Substitution series in a nanobody against a bacterial DUF5615 domain-containing protein

Target, a bacterial DUF5615 domain-containing protein: MRFLADMGISPYTVRFLREQGYDAVHLRELKGQLLTDASILELARTERRILLTHDLDFGELMAASGARLPTVIVFRLRNMRPENVNRYLMGIIDRFGDQLRAGAMVSVTEAQVRIRSLPLSS

Starting nanobody, numbered sequentially rather than by an antibody scheme: QVQLVESGGGLVQPGGSLRLSCAASGFTVSNHIMTWVRQAPGKGPEWIAVIFKDGSTLRTDSTKGRFTISRDNAKNTLYLQMTSLKPEDTALYYCAKSAIFTDDFEYRGPGTQVTVSS

Folding the sequences together gives this model.
């Protein structure tokens, strides 16, 4: 499983994923700070990476495009500290690995994890 | 049929400039991620610059901002503007469709040689 984290996700989460044996890249490492959300999605899809983000707008973009990839995980935790994000992320990977590989839109709060198969209906 | 043909390479002195071209046919360049890649003797492929469908770009850090990717959609052509060339830039340069961090070169051109030597 491969990951791309945008600017809304800590570089520490990318380091944590690498320590767990995953291929993970932070957008800052590519100097992609000025890429549009559409280009970030295109990058993740082309490289077959799961996108990790804090930005709700990716849901609207995925719905509008009708795309089957990439899988997007949107973290909307009250506590966005990397240790908390990492804990939820590892739980999602462990429980939903097959759905993540198949193409999903995932939203995460402390109250619940919601998973929707791609493509999204509008 | 997808086809990519690079041109504009050659022998150039250190500090010089070149503009590489990649003429595409069988697809529209503005509908895809397009990438310039180089391969120096004895090394693996190295991505240089990427242009996205919306025209935004990435550049590899190793070239220190000396190389700029662009495209002309009317001509269906990709460009790499190279400046302040150094001997370590000596490589085969080719364009690729939809490839950034992989060894998948299914849709790439044969390349154009750039040699930087005094």
């Amino acid at each position: 499983m491969r990951f791309l984290a945008d600017m809304g996700i800590s570089p520490y989460t990318v380091r944590f994923l690498r320590e767990q044996g995953y291929d993970a890249v932070h957008l800052r490492e590519l100097k992609g700070q000025l890429l549009t959300d559409a280009s970030i999605l295109e990058l993740a899809r082309t490289e077959r990476r799961i996108l990790l983000t804090h930005d709700l707008d990716f849901g609207e973009l995925m719905a509008a495009s009708g795309a089957r990839l990439p899988t997007v995980i949107v973290f909307r935790l009250r506590n966005m500290r990397p240790e908390n994000v990492n804990r939820y992320l590892m739980g999602i990977i462990d429980r939903f690995g097959d759905q993540l590989r198949a193409g999903a839109m995932v939203s995460v709060t402390e109250a619940q994890v919601r998973i929707r198969s791609l493509p999204l209906s509008s | 049929q997808v086809q990519l043909v690079e041109s504009g390479g050659g022998l150039v002195q250190p500090g010089g400039s070149l503009r590489l071209s990649c003429a595409a046919s069988g697809f529209t360049v503005s509908n895809h991620i397009m990438t310039w890649v180089r391969q120096a003797p004895g090394k693996g492929p190295e991505w240089i610059a990427v242009i996205f469908k919306d025209g935004s770009t990435l550049r590899t850090d190793s070239t220190k901002g000396r190389f700029t990717i662009s495209r002309d959609n009317a001509k269906n052509t990709l460009y790499l503007q190279m400046t302040s060339l150094k001997p370590e830039d000596t490589a085969l340069y080719y364009c690729a469709k939809s490839a950034i961090f992989t060894d998948d070169f299914e849709y790439r051109g044969p390349g154009t040689q750039v040699t930087v030597s005094s």

All structures and binding effects described here were predicted by computation, and none was measured in the laboratory.

With L58F+S98R present, the binder's hold was predicted to loosen greatly. Binder Leu58 had rested against target Leu30 and Leu35, while binder Ser98 grazed target Thr46. The mutant could not be placed reliably, so crowding by either larger side chain remained only a possibility.

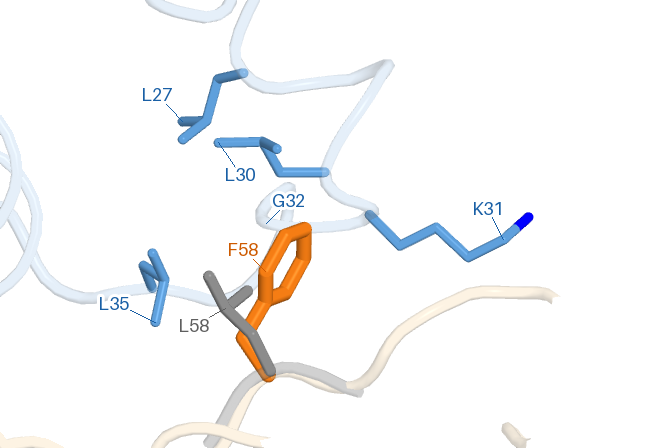
L58F overlaid on the parent pose near target Leu30 and Leu35, with the old side chain gray, the new one orange and target residues blue. Each close-up shows one of several predicted models, with close polar atoms joined by dashes; a bond that most other predictions lack is treated as absent in the text.

In silico, I100P+F105Y lowered affinity. Binder Ile100 had contacted target Leu43 and Glu47, also hydrogen bonding to the latter through its backbone, whereas binder Phe105 made no consistent contact. No dependable complex emerged to show which substitution was responsible.

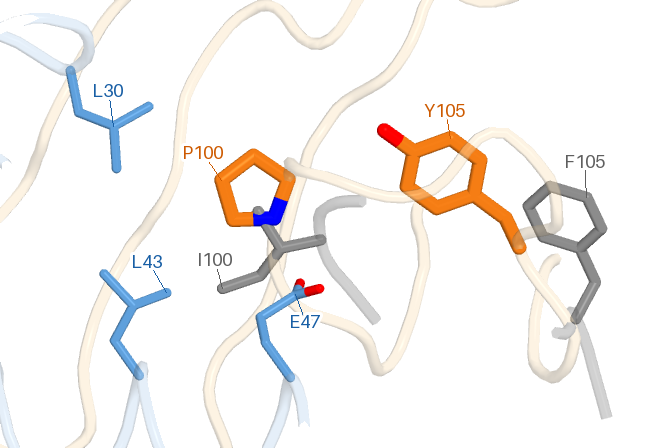
I100P+F105Y with target Leu30, Leu43 and Glu47.

When F52T+K53N was assessed, predicted binding was far weaker than for the parent sequence. Binder Phe52 had covered target Leu35, Ser39 and Leu43, and binder Lys53 lay against target Glu42. The new geometry was uncertain, but shorter polar residues probably covered this surface poorly.

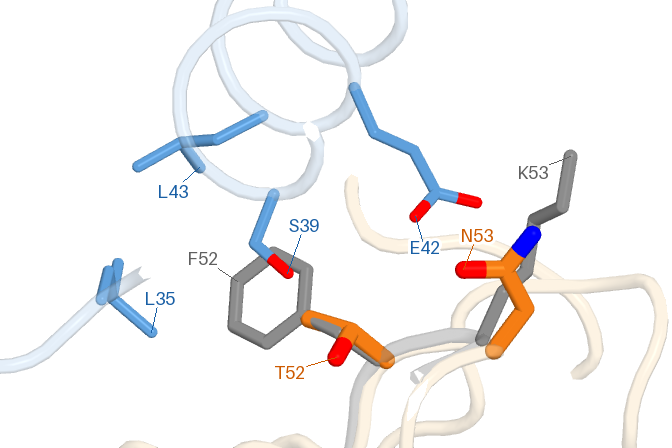
F52T+K53N overlaid on the parent pose near target Leu35, Ser39, Glu42 and Leu43.

For S56Q+S98G, predicted binding moved sharply upward, and this mutant became the parent sequence. Binder Ser56 had hydrogen bonded to target Ser39; the longer glutamine reached the backbone of target Leu34 and lay against Leu35, plausibly securing that loop. Binder Gly98, like the serine, only brushed target Thr46. Neighbouring contacts also shifted, and neither substitution could be credited alone.

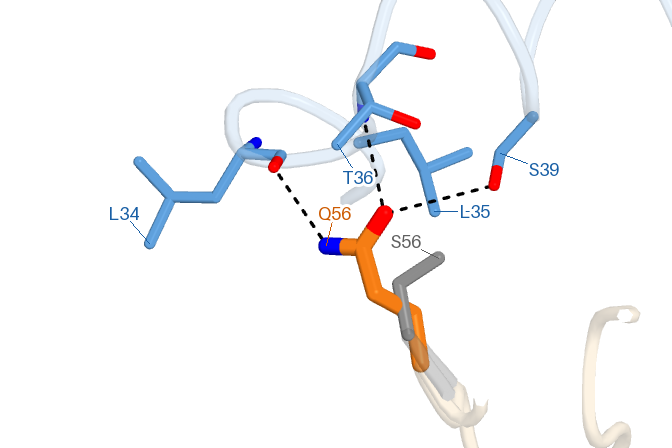
S56Q with target Leu34, Leu35, Thr36 and Ser39.

The I33M+A99G mutant was kept as the new parent, with better predicted binding. Binder Met33 retained the isoleucine's contacts with target Glu42, Leu43 and Thr46 and added a backbone hydrogen bond to Glu42, as did binder Lys53. Binder Gly99 gave up packing against target Glu47, while binder Phe52 gained contact with target Glu42 and Leu43. Together, the more flexible residues may have let the binder settle against this helix.

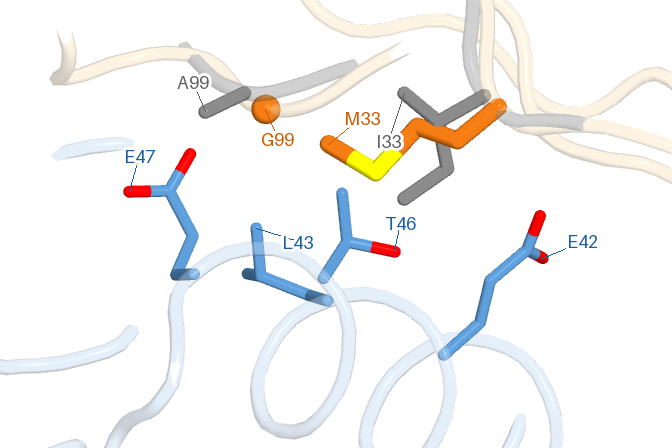
I33M+A99G with target Glu42, Leu43, Thr46 and Glu47.

Carrying I100P+F101L, the binder was predicted to bind more readily, and both substitutions were carried forward. Binder Pro100 stayed against target Leu43 but lost the backbone hydrogen bond to Glu47. Binder Leu101 no longer packed against target Glu47, yet kept its backbone bond there and its nonpolar contacts with target Val25 and Leu30. These contacts did not explain the gain, and the earlier loss with I100P+F105Y suggested that accompanying residues mattered.

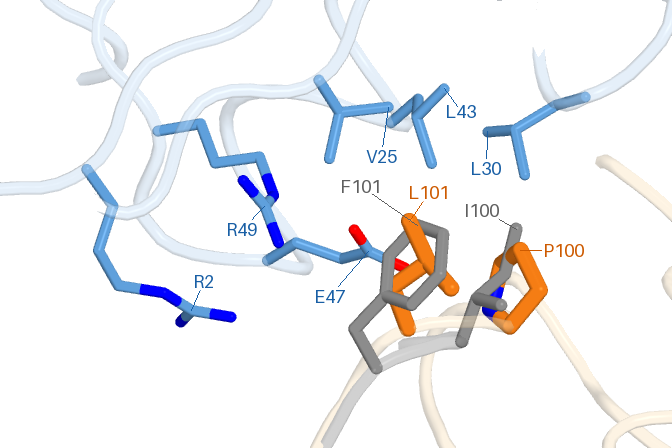
I100P+F101L with target Val25, Leu30, Leu43 and Glu47.

With F52L+D54L in place, the modelled hold loosened severely. No reliable pose was obtained, but a leucine side chain could not reproduce the hydrogen bonds from binder Asp54 to target Thr36 and Ser39. Losing the ring of binder Phe52 probably reduced packing as well.

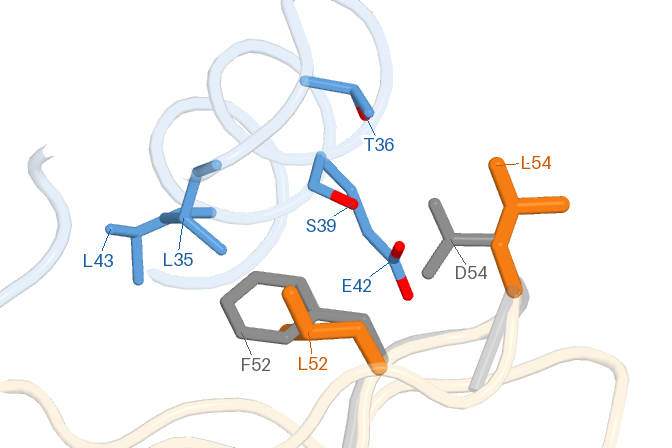
F52L+D54L overlaid on the parent pose near target Leu35, Thr36 and Ser39.

Computationally, K53H+Q56L reduced affinity. Binder His53 added a hydrogen bond to target Glu42. Binder Leu56 still touched target Leu35 but lost the glutamine's bonds to Leu34, Thr36 and Ser39, and binder Asp54 lost its bond to target Thr36. These polar losses apparently outweighed the addition.

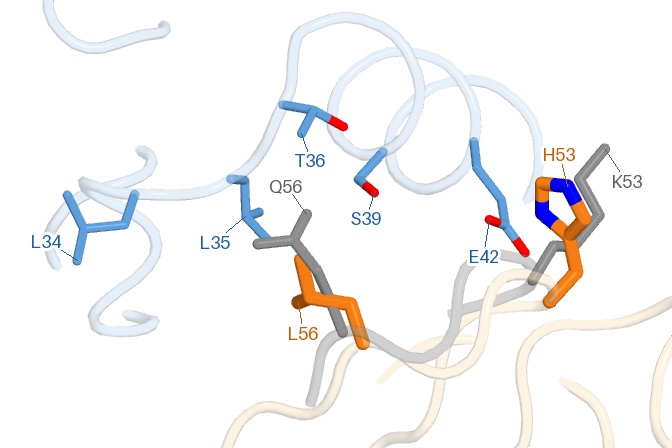
K53H+Q56L with target Leu34, Leu35, Thr36, Ser39 and Glu42.

On assessment, L58W+T102R was predicted to bind far less strongly than the parent sequence. Binder Trp58 packed more broadly than leucine and hydrogen bonded to the backbone of target Leu30 and Lys31. However, binder Asp54 lost its bonds to target Thr36 and Ser39, and binder Arg102 approached target Arg48. Displacement by the bulky ring, charge repulsion or both could have been responsible.

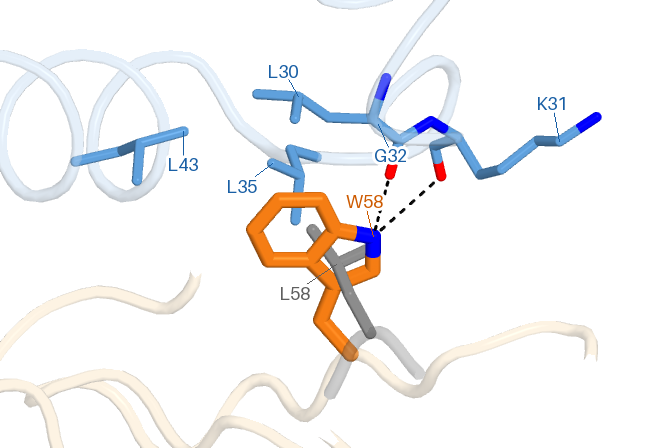
L58W with target Leu30, Lys31, Gly32, Leu35 and Leu43.

For F52R+D54N, the direction of predicted binding was steeply downward. The complex was poorly defined. Arginine may have been ill suited to target Leu35 and Leu43, and neutral asparagine may have bonded less well than aspartate to the hydroxyls of target Thr36 and Ser39.

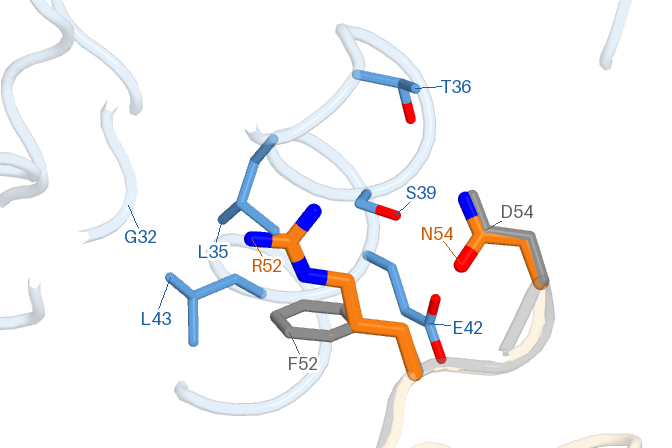
F52R+D54N overlaid on the parent pose near target Leu35, Thr36, Ser39 and Leu43.

The F52R+L101G mutant was dropped, with much worse predicted binding. Besides replacing the ring of binder Phe52 with a charge, it removed the side chain that had covered target Val25 and Leu30. Both nonpolar patches probably suffered, although no trustworthy structure confirmed this.

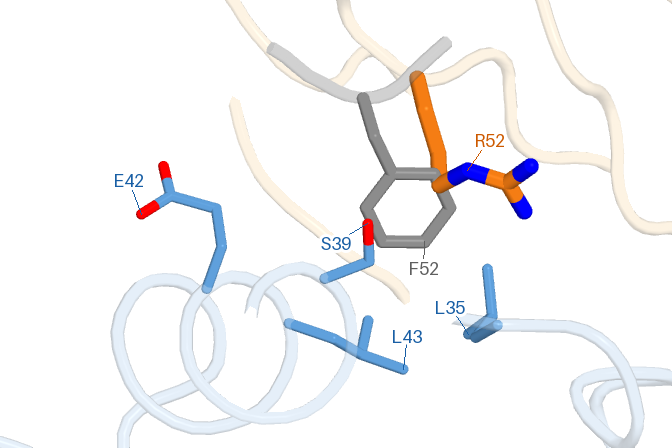
F52R with target Leu35, Ser39, Glu42 and Leu43.

Bearing G99P+L101P, the binder was expected to bind far less readily. Its placement was unresolved. Binder Gly99 had scarcely met the target, whereas binder Leu101 had made a backbone hydrogen bond to target Glu47, which proline, lacking an amide hydrogen, presumably could not donate.

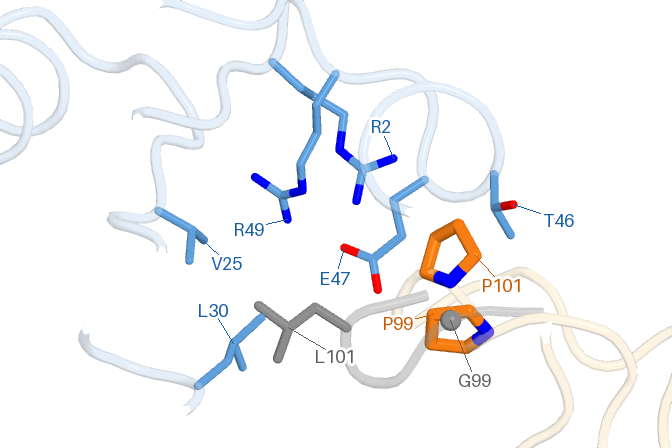
G99P+L101P overlaid on the parent pose near target Val25, Leu30, Thr46 and Glu47.

Once P100H+T102N was present, the predicted hold slackened greatly. Binder Pro100 had rested on target Leu43, and binder Thr102 had only skimmed target Glu47. Histidine may have fitted less well than nonpolar proline or isoleucine, but without a credible pose the cause stayed open.

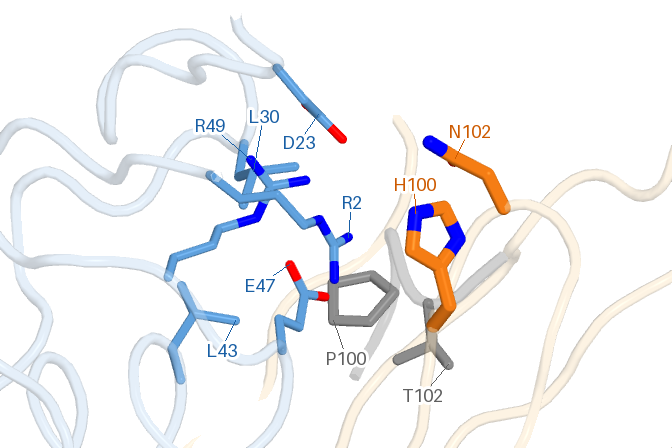
P100H+T102N overlaid on the parent pose near target Leu30, Leu43 and Glu47.

In silico, M33L+G99S lowered affinity substantially. Binder Leu33 kept the methionine's packing but lost the backbone bond to target Glu42, while binder Ser99 gained a hydrogen bond to target Glu47. Binder Phe52 and Pro100 lost contact with target Glu42 and Leu43, respectively, suggesting poorer seating on the helix.

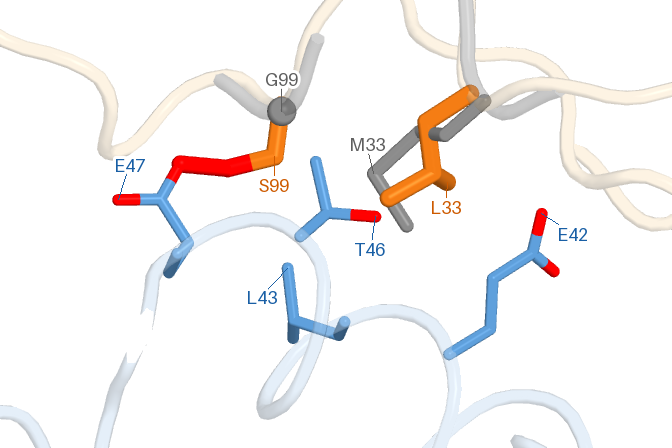
M33L+G99S with target Glu42, Leu43, Thr46 and Glu47.

When M33L+T57I was assessed, it was predicted to bind about as strongly as the parent sequence, which was retained. Binder Leu33 again lacked the backbone bond to target Glu42, and binder position 57 made no lasting contact before or after. This pointed to G99S, at least alongside M33L, as the likelier source of the preceding loss.

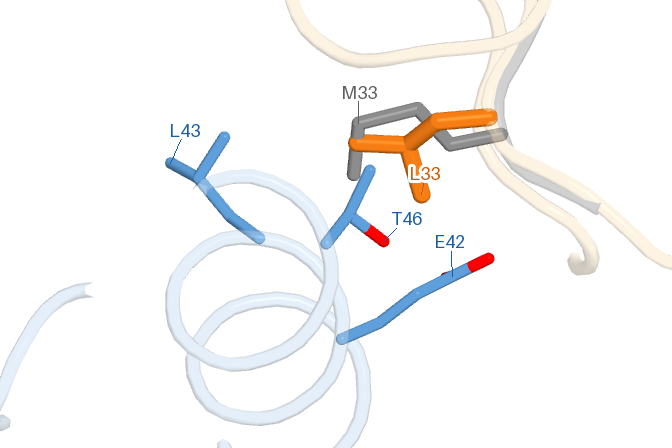
M33L with target Glu42, Leu43 and Thr46.

For F52M+Q56F, computed binding moved sharply downward. Binder Met52 no longer reached target Leu43. Binder Phe56 lay against target Leu34 and Leu35 but made none of the glutamine's hydrogen bonds, and binder Asp54 lost its bond to target Thr36. As with Q56L, nonpolar contact seemed a poor replacement for this polar network.

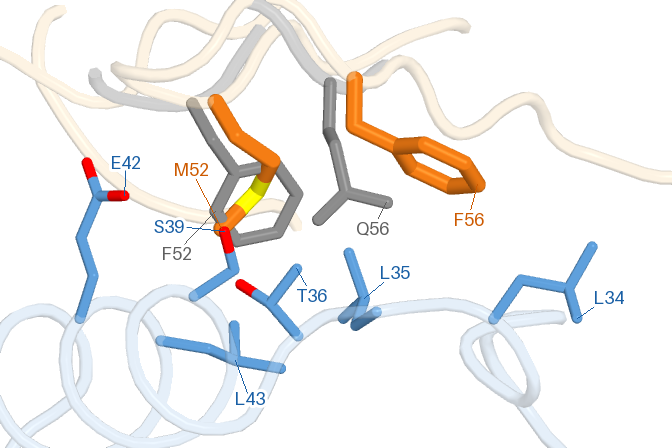
F52M+Q56F with target Leu34, Leu35, Thr36 and Leu43.

The Q56S+G99D mutant was discarded, its predicted binding being far worse. No convincing complex was found. Serine was probably too short to span target Leu34, Thr36 and Ser39 as glutamine had, and aspartate may have been repelled by target Glu47.

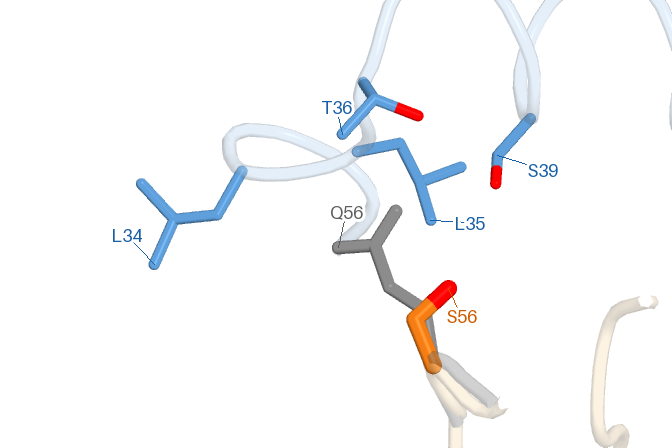
Q56S overlaid on the parent pose near target Leu34, Leu35, Thr36 and Ser39.

Carrying F52P+K53R, the binder was predicted to bind much less readily. The pose was uncertain, but proline removed the aromatic ring and may have distorted the binder's CDR2 loop. Arginine preserved a positive charge that, in binder Lys53, had lain near target Glu42 and Arg45.

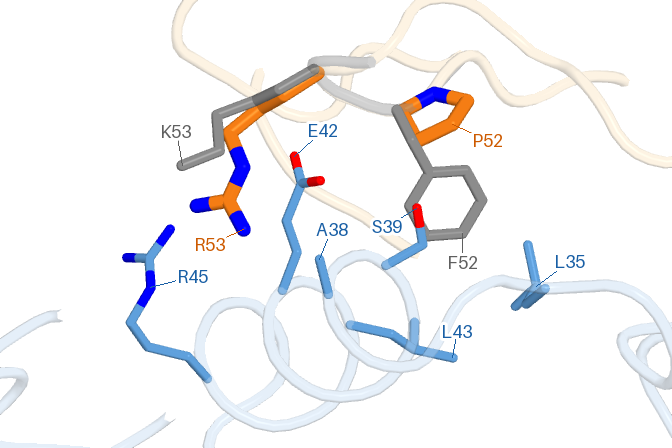
F52P+K53R overlaid on the parent pose near target Leu35, Glu42, Leu43 and Arg45.

With M33L+G99P present, the predicted hold was essentially unchanged, and the parent sequence was retained. Binder Leu33 kept the backbone bond to target Glu42 but left Thr46, while binder Pro99 packed against target Thr46 and Glu47. Losses elsewhere, including the salt bridge from binder Asp61 to target Lys31, may have offset the added packing. Tolerance of proline here made L101P the likelier liability in G99P+L101P.

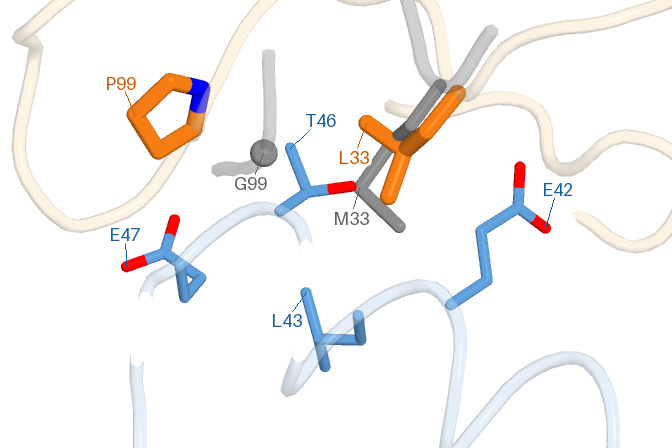
M33L+G99P with target Glu42, Leu43, Thr46 and Glu47.

The best design overall carried I33M+S56Q+S98G+A99G+I100P+F101L and was predicted to bind far better than the starting nanobody. Its sequence was: QVQLVESGGGLVQPGGSLRLSCAASGFTVSNHMMTWVRQAPGKGPEWIAVIFKDGQTLRTDSTKGRFTISRDNAKNTLYLQMTSLKPEDTALYYCAKGGPLTDDFEYRGPGTQVTVSS

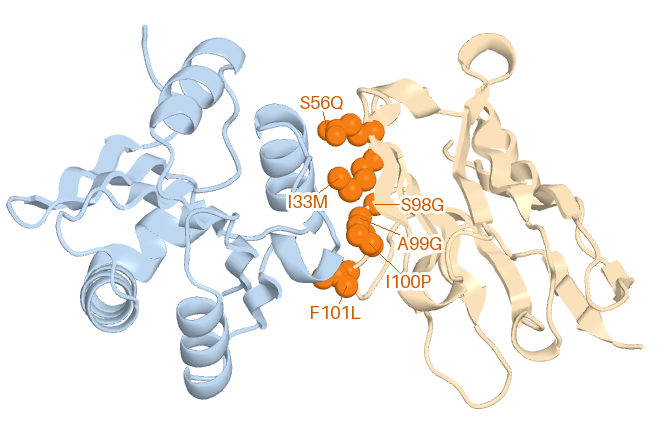
The final complex, with the target pale blue, the binder pale orange and side chains differing from the start shown as orange spheres.

Although paired substitutions left individual contributions uncertain, the predictions favored a binder that covered the target's nonpolar patches and hydrogen bonded to the polar groups beside them. Coverage came from aromatic binder Phe52 on target Leu35 and Leu43, binder Leu58 and Pro100 on those same respective leucines, and binder Leu101 on target Val25 and Leu30. Methionine or leucine at binder position 33 suited the target helix around Glu42. Binder Asp54 and Gln56 supplied the polar network around target Leu34, Thr36 and Ser39, while the backbones of binder Lys53 and Leu101 engaged target Glu42 and Glu47. In the binder framework, Trp47 met target Leu30 and acidic Asp61 paired with target Lys31.

The predictions disfavored every mutant that replaced binder Phe52, Asp54 or Gln56, enlarged Leu58 to an aromatic residue, or put glycine or proline at position 101. They favored designs with glycine at binder positions 98 and 99, tolerated proline at 99 in one pairing, and disfavored those with serine or aspartate there. Added contacts did not improve predicted binding when the hydrogen bonds around target Thr36 and Ser39 were disrupted.